# Antibody substitutions against a putative phosphoglycerate mutase

A proline in a loop of the target, a putative phosphoglycerate mutase from Bacteroidales, lay against three aromatic side chains of the starting antibody Fv. Acidic residues flanked it, and the light chain also reached a separate, aspartate-rich stretch. All structures and binding effects described here were computed by a structure prediction model, and none was measured in a laboratory.

Target sequence: MMELILSRHGETLENQQHILQGQLPGTLSPLGIAQAERLAEMLQEETIDNIVSSDLARSYNTAVAVARKHGLTPHPTPLLREMDWGIYTGKRLDDVDWTNLPPSVESLDALFQRAIDFIAYLKKNFSGQRVVAIGHGAFNRAIIAYLNGKKAIDMIDLPIMENTSCLRFTLVDDNQTV

Starting design: VH: EVQLQESGPSLVKPSQTLSLTCSVTGDSITNNYWSWIRKFPGNKLEYMGYISFSGGTYYHPSLKSRISITRDTSKNQYYLQLNSVTTEDTATYYCASWSGSVWGAGTTVTVSS VL: DIVLTQSPATLSVTPGDSVSLSCRASQSVNTRLHWYQQKSHESPRLLIKYAKLLQSGIPSRFSGSGSGTDFTLSINSVETEDFGMYFCQQRYNNQFTFGGGTKLEIK

Residues are numbered sequentially along each chain, not by an antibody numbering scheme. Each variant was built on and compared with the incumbent, the best design up to that point.

## 1. Heavy-chain position 33

Heavy-chain tyrosine 33 to isoleucine altered a CDR-H1 residue that rested on target Pro159 and hydrogen-bonded to the backbone of Ile160. Predicted affinity fell sharply, and the model could not place the antibody reliably. Isoleucine has neither a flat ring to lay against proline nor a hydroxyl, which may explain the loss.

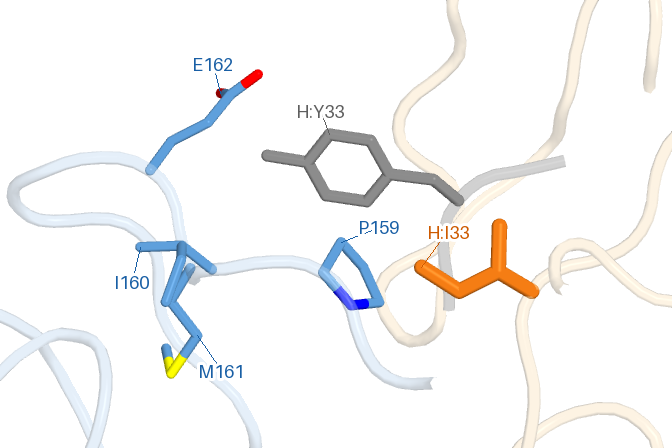
Heavy-chain tyrosine 33 (gray, the old side chain) to isoleucine (orange, the new one), with target Pro159, Ile160, Met161 and Glu162 in blue. Here and below, any dashes link polar atoms that lie close in one sampled model; some don't hold up in repeat predictions, and the text doesn't count them.

## 2. Heavy-chain position 54

In CDR-H2, heavy-chain serine 54 to leucine removed a hydroxyl from a residue hydrogen-bonded to target Glu162. The variant was predicted to bind much worse. No dependable binding geometry emerged, but a bulky nonpolar group was plausibly a poor neighbor for the carboxylate.

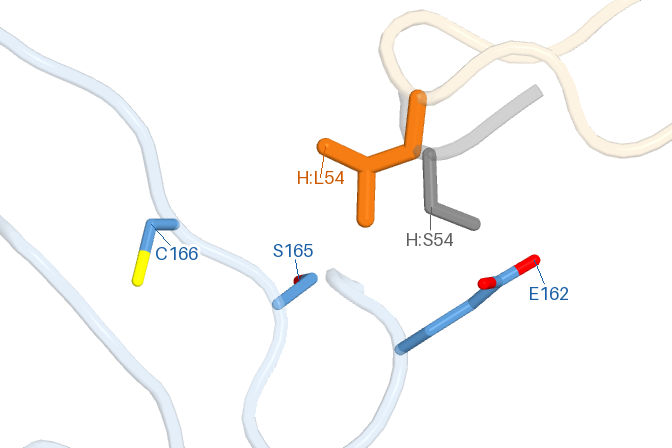
Heavy-chain serine 54 to leucine, near target Glu162, Ser165 and Cys166.

## 3. Heavy-chain position 27

Heavy-chain aspartate 27 to phenylalanine changed a CDR-H1 residue with no persistent target contact. Predicted affinity rose, and the variant became the incumbent. The ring settled against target Asn148 and Lys150. Heavy-chain Asn31 also gained contact with target Phe169, while light-chain Lys52 lost its hydrogen bond to target Thr99. The benefit probably came from covering additional surface, since a lysine's hydrocarbon stem suits an aromatic ring.

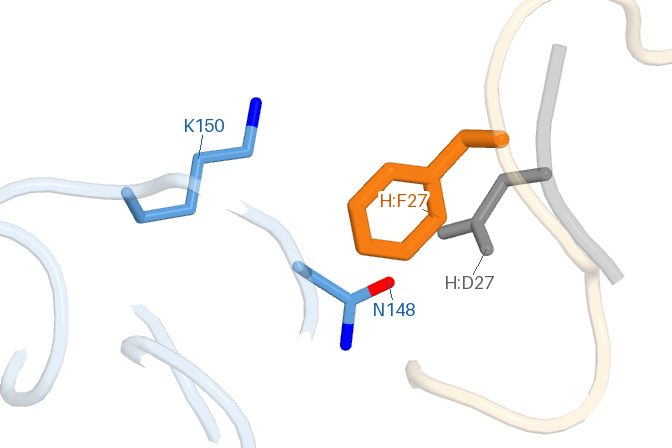
Heavy-chain aspartate 27 to phenylalanine, with target Asn148 and Lys150.

## 4. Heavy-chain position 52

Heavy-chain serine 52 to tyrosine enlarged another CDR-H2 hydrogen-bond partner of target Glu162. The predicted effect was negative. Tyrosine lay against the glutamate without forming the bond, probably because its hydroxyl sat too far from the backbone.

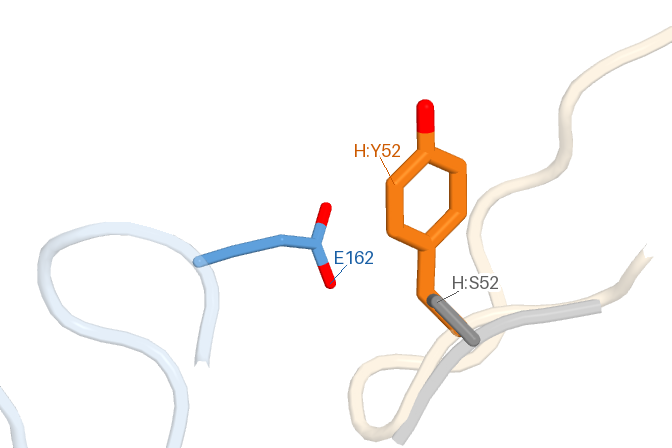
Heavy-chain serine 52 to tyrosine, beside target Glu162.

## 5. Heavy-chain position 54

Heavy-chain serine 54 to alanine trimmed this partner of target Glu162 to a methyl group. Predicted affinity was essentially unchanged, and the incumbent stayed. Alanine hydrogen-bonded to Glu162 through its backbone. Taken with the leucine variant, this suggested that small size mattered more here than the hydroxyl.

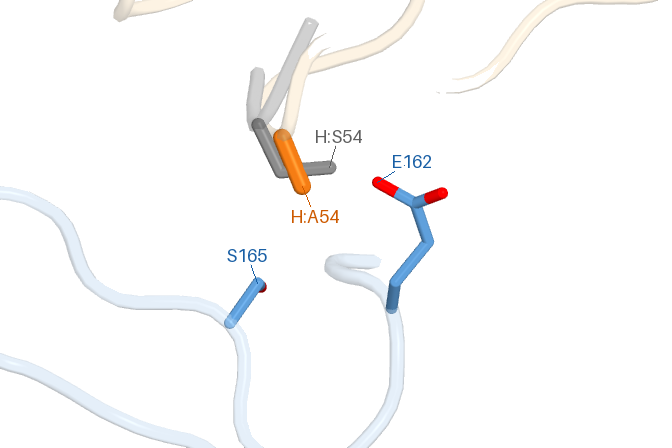
Heavy-chain serine 54 to alanine, with target Glu162 and Ser165.

## 6. Light-chain position 92

In CDR-L3, light-chain tyrosine 92 to leucine replaced a residue that leaned on target Asp94 and hydrogen-bonded to Asp95. The substitution was expected to hurt severely. Leucine held no stable contact. Light-chain Asn30 also lost its packing on target Asp95, and light-chain Asn93 its bonds to target Arg92 and Asp94. The tyrosine therefore appeared to steady its neighbors as well.

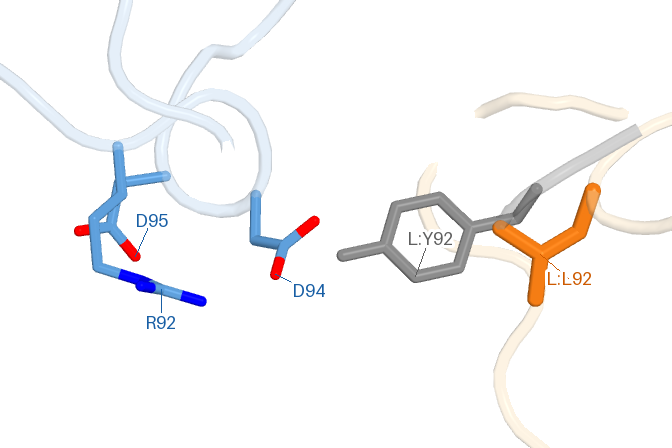
Light-chain tyrosine 92 to leucine, near target Arg92, Asp94 and Asp95.

## 7. Heavy-chain positions 53 and 54

This variant combined heavy-chain phenylalanine 53 to leucine with serine 54 to glutamine. The phenylalanine had covered target Ile144, Pro159, Met161 and Leu167, and the serine had bonded to Glu162. Predicted affinity fell steeply. Leucine retained only Met161 and Leu167, while glutamine touched Ser165 instead of Glu162. The effects could not be separated, although the result again fitted a preference for a small residue at 54.

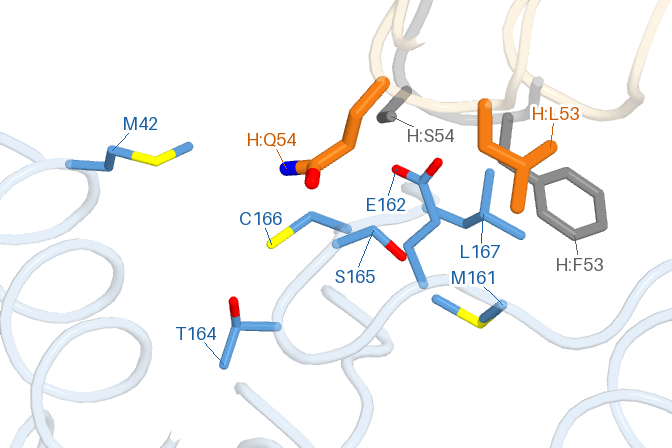
Heavy-chain phenylalanine 53 to leucine and serine 54 to glutamine, among target residues including Met161, Glu162, Ser165 and Leu167.

## 8. Light-chain position 93

Light-chain asparagine 93 to lysine changed a CDR-L3 residue that hydrogen-bonded to target Arg92 and, through its backbone, to Asp94. The antibody was predicted to bind far worse. Lysine found no lasting partner. Light-chain Asn30 lost its packing on target Asp95, light-chain Tyr92 its bond to the same residue, and light-chain Arg32 its bond to the target Val96 backbone. Despite the nearby aspartates, repulsion from target Arg92 may have unsettled the patch.

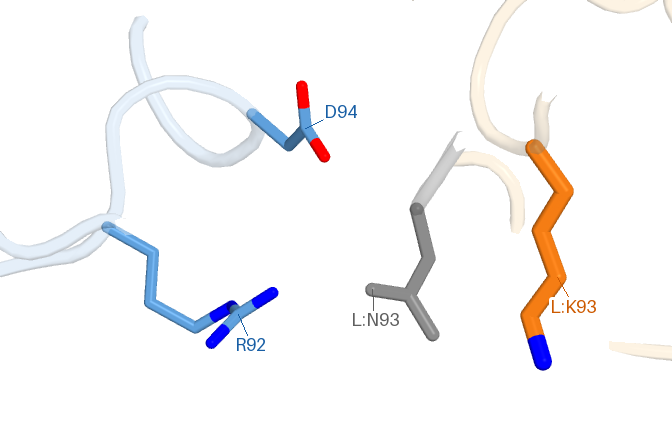
Light-chain asparagine 93 to lysine, with target Arg92 and Asp94.

## 9. Heavy-chain position 99

Heavy-chain serine 99 to threonine added a methyl group to a CDR-H3 residue touching target Asp157. The change was expected to hurt. Threonine kept that contact, so the contacts offered no explanation.

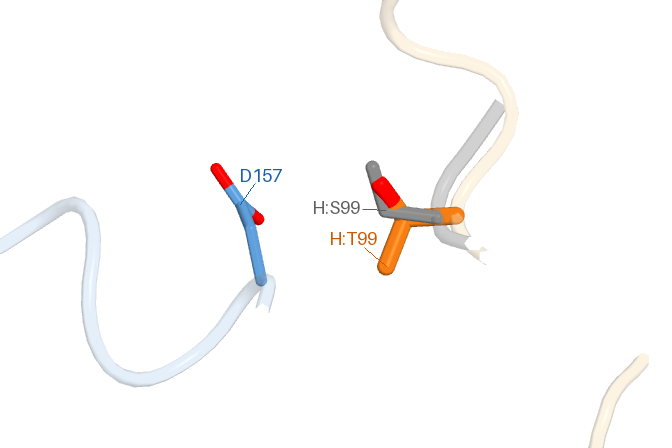
Heavy-chain serine 99 to threonine, beside target Asp157.

## 10. Heavy-chain positions 33 and 53

Heavy-chain tyrosine 33 to tryptophan was paired with phenylalanine 53 to tryptophan. Both original rings touched target Pro159; the tyrosine also bonded to the Ile160 backbone, and the phenylalanine reached Ile144, Met161 and Leu167. Predicted affinity fell. Heavy-chain Trp53 preserved the phenylalanine's contacts, whereas Trp33 touched target Pro159 and Glu162 but lacked the Ile160 bond. That missing bond was a plausible cause, though neither substitution was tested alone.

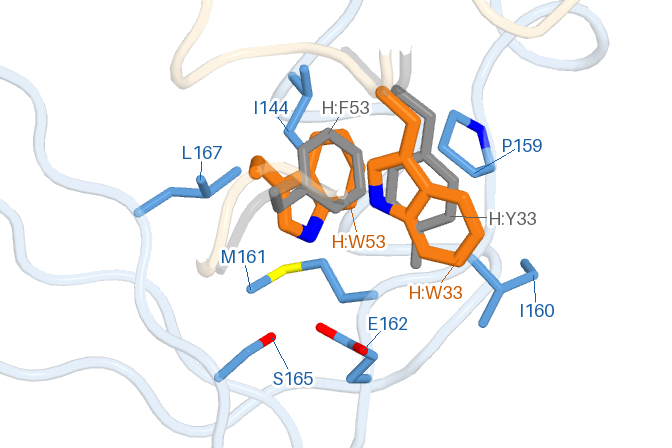
Heavy-chain tyrosine 33 to tryptophan and phenylalanine 53 to tryptophan, with target residues including Ile144, Pro159, Ile160, Met161, Glu162 and Leu167.

## 11. Heavy-chain position 53

Heavy-chain phenylalanine 53 to aspartate put a charge in place of the ring covering target Ile144, Pro159, Met161 and Leu167. The predicted effect was positive, and this variant became the incumbent. Aspartate hydrogen-bonded to target Ser165 and the Glu162 backbone, and heavy-chain Ser52 and Ser54 gained packing against Glu162. A closer polar fit apparently outweighed both the lost nonpolar contact and the like charge of the nearby glutamate.

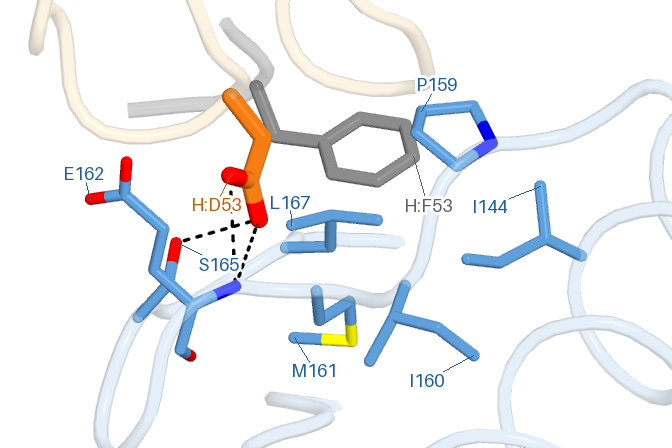
Heavy-chain phenylalanine 53 to aspartate, with target residues including Pro159, Met161, Glu162, Ser165 and Leu167.

## 12. Heavy-chain position 30 and light-chain position 50

Heavy-chain threonine 30 to histidine accompanied light-chain tyrosine 50 to leucine. The threonine only grazed target Leu167, while the CDR-L2 tyrosine lay against target Trp98 and Ile156 and bonded to the Ile156 backbone. The pair was predicted to bind much worse, with no reliable placement on the target. Losing the well-connected tyrosine seemed the likelier cause, but the histidine could not be excluded.

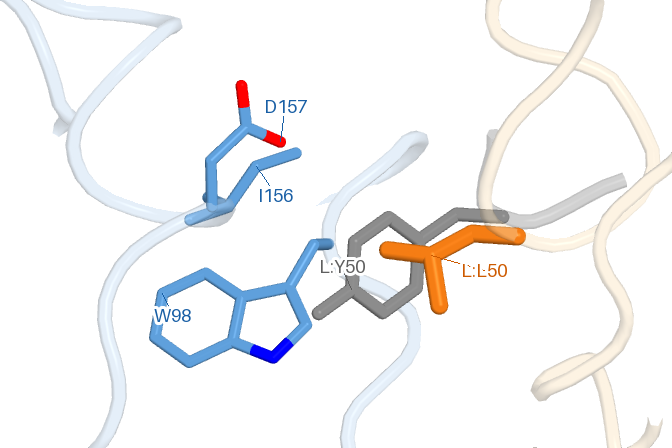
Light-chain tyrosine 50 to leucine, near target Trp98, Ile156 and Asp157.

## 13. Light-chain position 96

Light-chain phenylalanine 96 to tyrosine added a hydroxyl to a CDR-L3 residue without regular target contact. The predicted effect was neutral, and the substitution was not kept. Tyrosine likewise stayed clear of the target, which probably left the hydroxyl nothing to contribute.

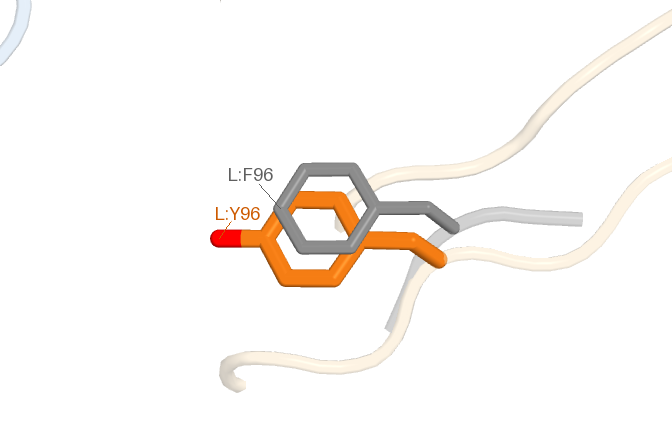
Light-chain phenylalanine 96 to tyrosine, with no target residue close enough to be drawn.

## 14. Light-chain positions 56 and 92

Light-chain serine 56 to phenylalanine was combined with tyrosine 92 to methionine. The CDR-L2 serine had no consistent target contact, whereas the tyrosine engaged target Asp94 and Asp95. Predicted affinity dropped heavily, and the arrangement of the complex became uncertain. This agreed with the earlier leucine result at 92, although the phenylalanine may also have contributed.

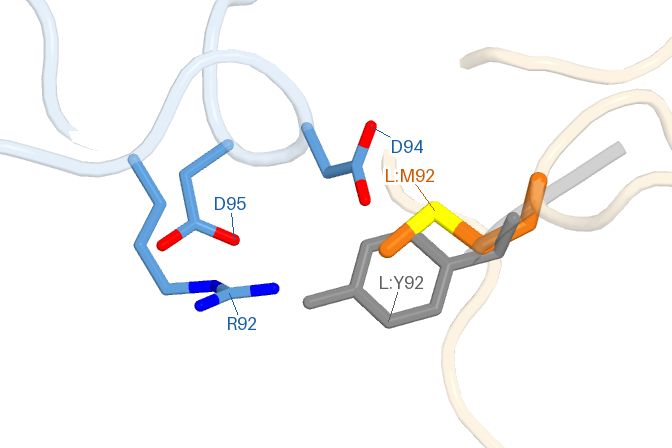
Light-chain tyrosine 92 to methionine, with target Arg92, Asp94 and Asp95.

## 15. Heavy-chain positions 27 and 52

Heavy-chain phenylalanine 27 to serine removed the ring resting on target Asn148 and Lys150, while serine 52 to asparagine lengthened a partner of target Glu162. The predicted effect was strongly negative. Heavy-chain Ser27 made no stable contact, though Asn52 still touched and bonded to the glutamate. Hydrogen bonds also disappeared between heavy-chain Asn31 and target Asn148, and from heavy-chain Asp53 and Ser54 to target Glu162. Each substitution may have disturbed its own loop.

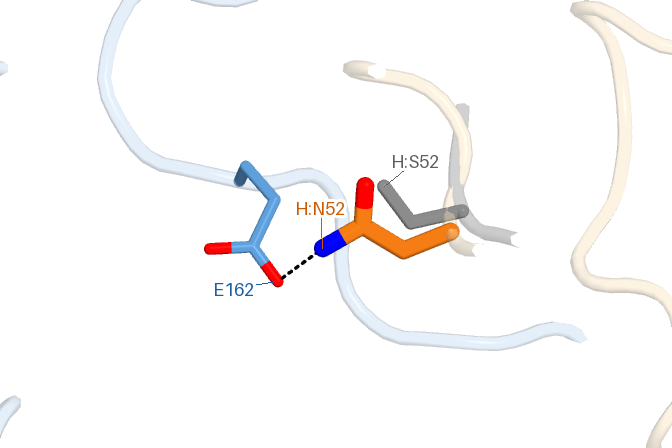
Heavy-chain serine 52 to asparagine, beside target Glu162.

## 16. Light-chain positions 55 and 93

Light-chain glutamine 55 to asparagine was made together with asparagine 93 to leucine. The CDR-L2 glutamine had brushed target Asp157, and the original asparagine had bonded to target Arg92 and Asp94. The variant was predicted to bind better and became the incumbent. Light-chain Asn55 had no persistent contact, while Leu93 lay against target Arg92 and Asp94 and kept its own backbone bond to Asp94. Unlike lysine, leucine could plausibly cover the arginine's stem without repulsion, but its share of the gain was not isolated.

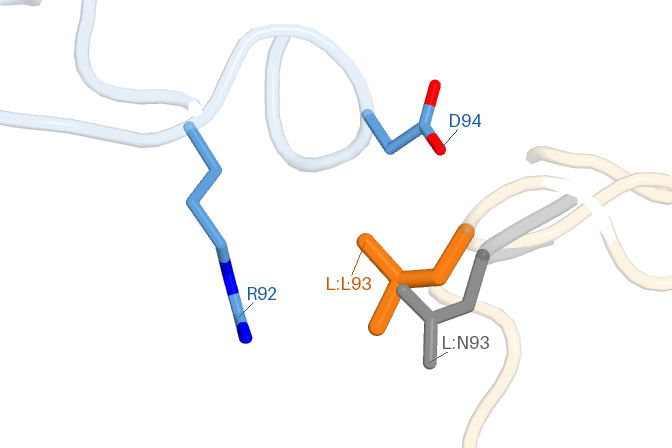
Light-chain asparagine 93 to leucine, with target Arg92 and Asp94.

## The resulting design

Variant 16 was the best overall, carrying heavy-chain Phe27 and Asp53 and light-chain Asn55 and Leu93. It was predicted to bind far better than the starting antibody, with a confidently modelled interface.

Final design: VH: EVQLQESGPSLVKPSQTLSLTCSVTGFSITNNYWSWIRKFPGNKLEYMGYISDSGGTYYHPSLKSRISITRDTSKNQYYLQLNSVTTEDTATYYCASWSGSVWGAGTTVTVSS VL: DIVLTQSPATLSVTPGDSVSLSCRASQSVNTRLHWYQQKSHESPRLLIKYAKLLNSGIPSRFSGSGSGTDFTLSINSVETEDFGMYFCQQRYLNQFTFGGGTKLEIK

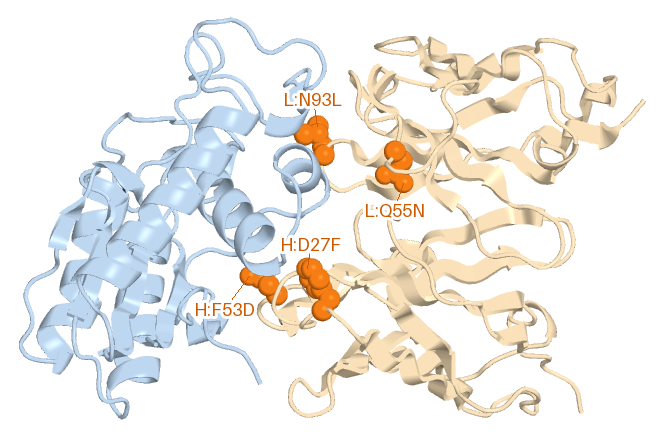
The whole final complex, with the target in pale blue, the antibody in pale orange and the side chains that differ from the start as orange spheres.

## What the predictions favored

On the heavy chain, the predictions favored tyrosine at 33, covering target Pro159 and bonding to the Ile160 backbone, and phenylalanine at 27 against target Asn148 and Lys150. Around target Glu162 they favored compact residues: serine at 52, aspartate at 53, and serine or alanine at 54. Serine was preferred to threonine at 99.

On the light chain, they favored tyrosine at 92 against target Asp94 and Asp95 and, on evidence from paired substitutions only, tyrosine at 50 and leucine at 93, the latter alongside asparagine at 55. Light-chain Arg32 and Lys49 formed salt bridges with target Asp94 and Asp157, respectively, and heavy-chain Trp98 lay on target Leu158 and Pro159, but these positions were never varied.

The predictions argued against aliphatic replacements for the interface tyrosines, bulky side chains at heavy-chain 52 and 54, and lysine beside target Arg92. Charge alone was a poor guide, since aspartate was favored next to a target glutamate, where it could hydrogen-bond to the backbone.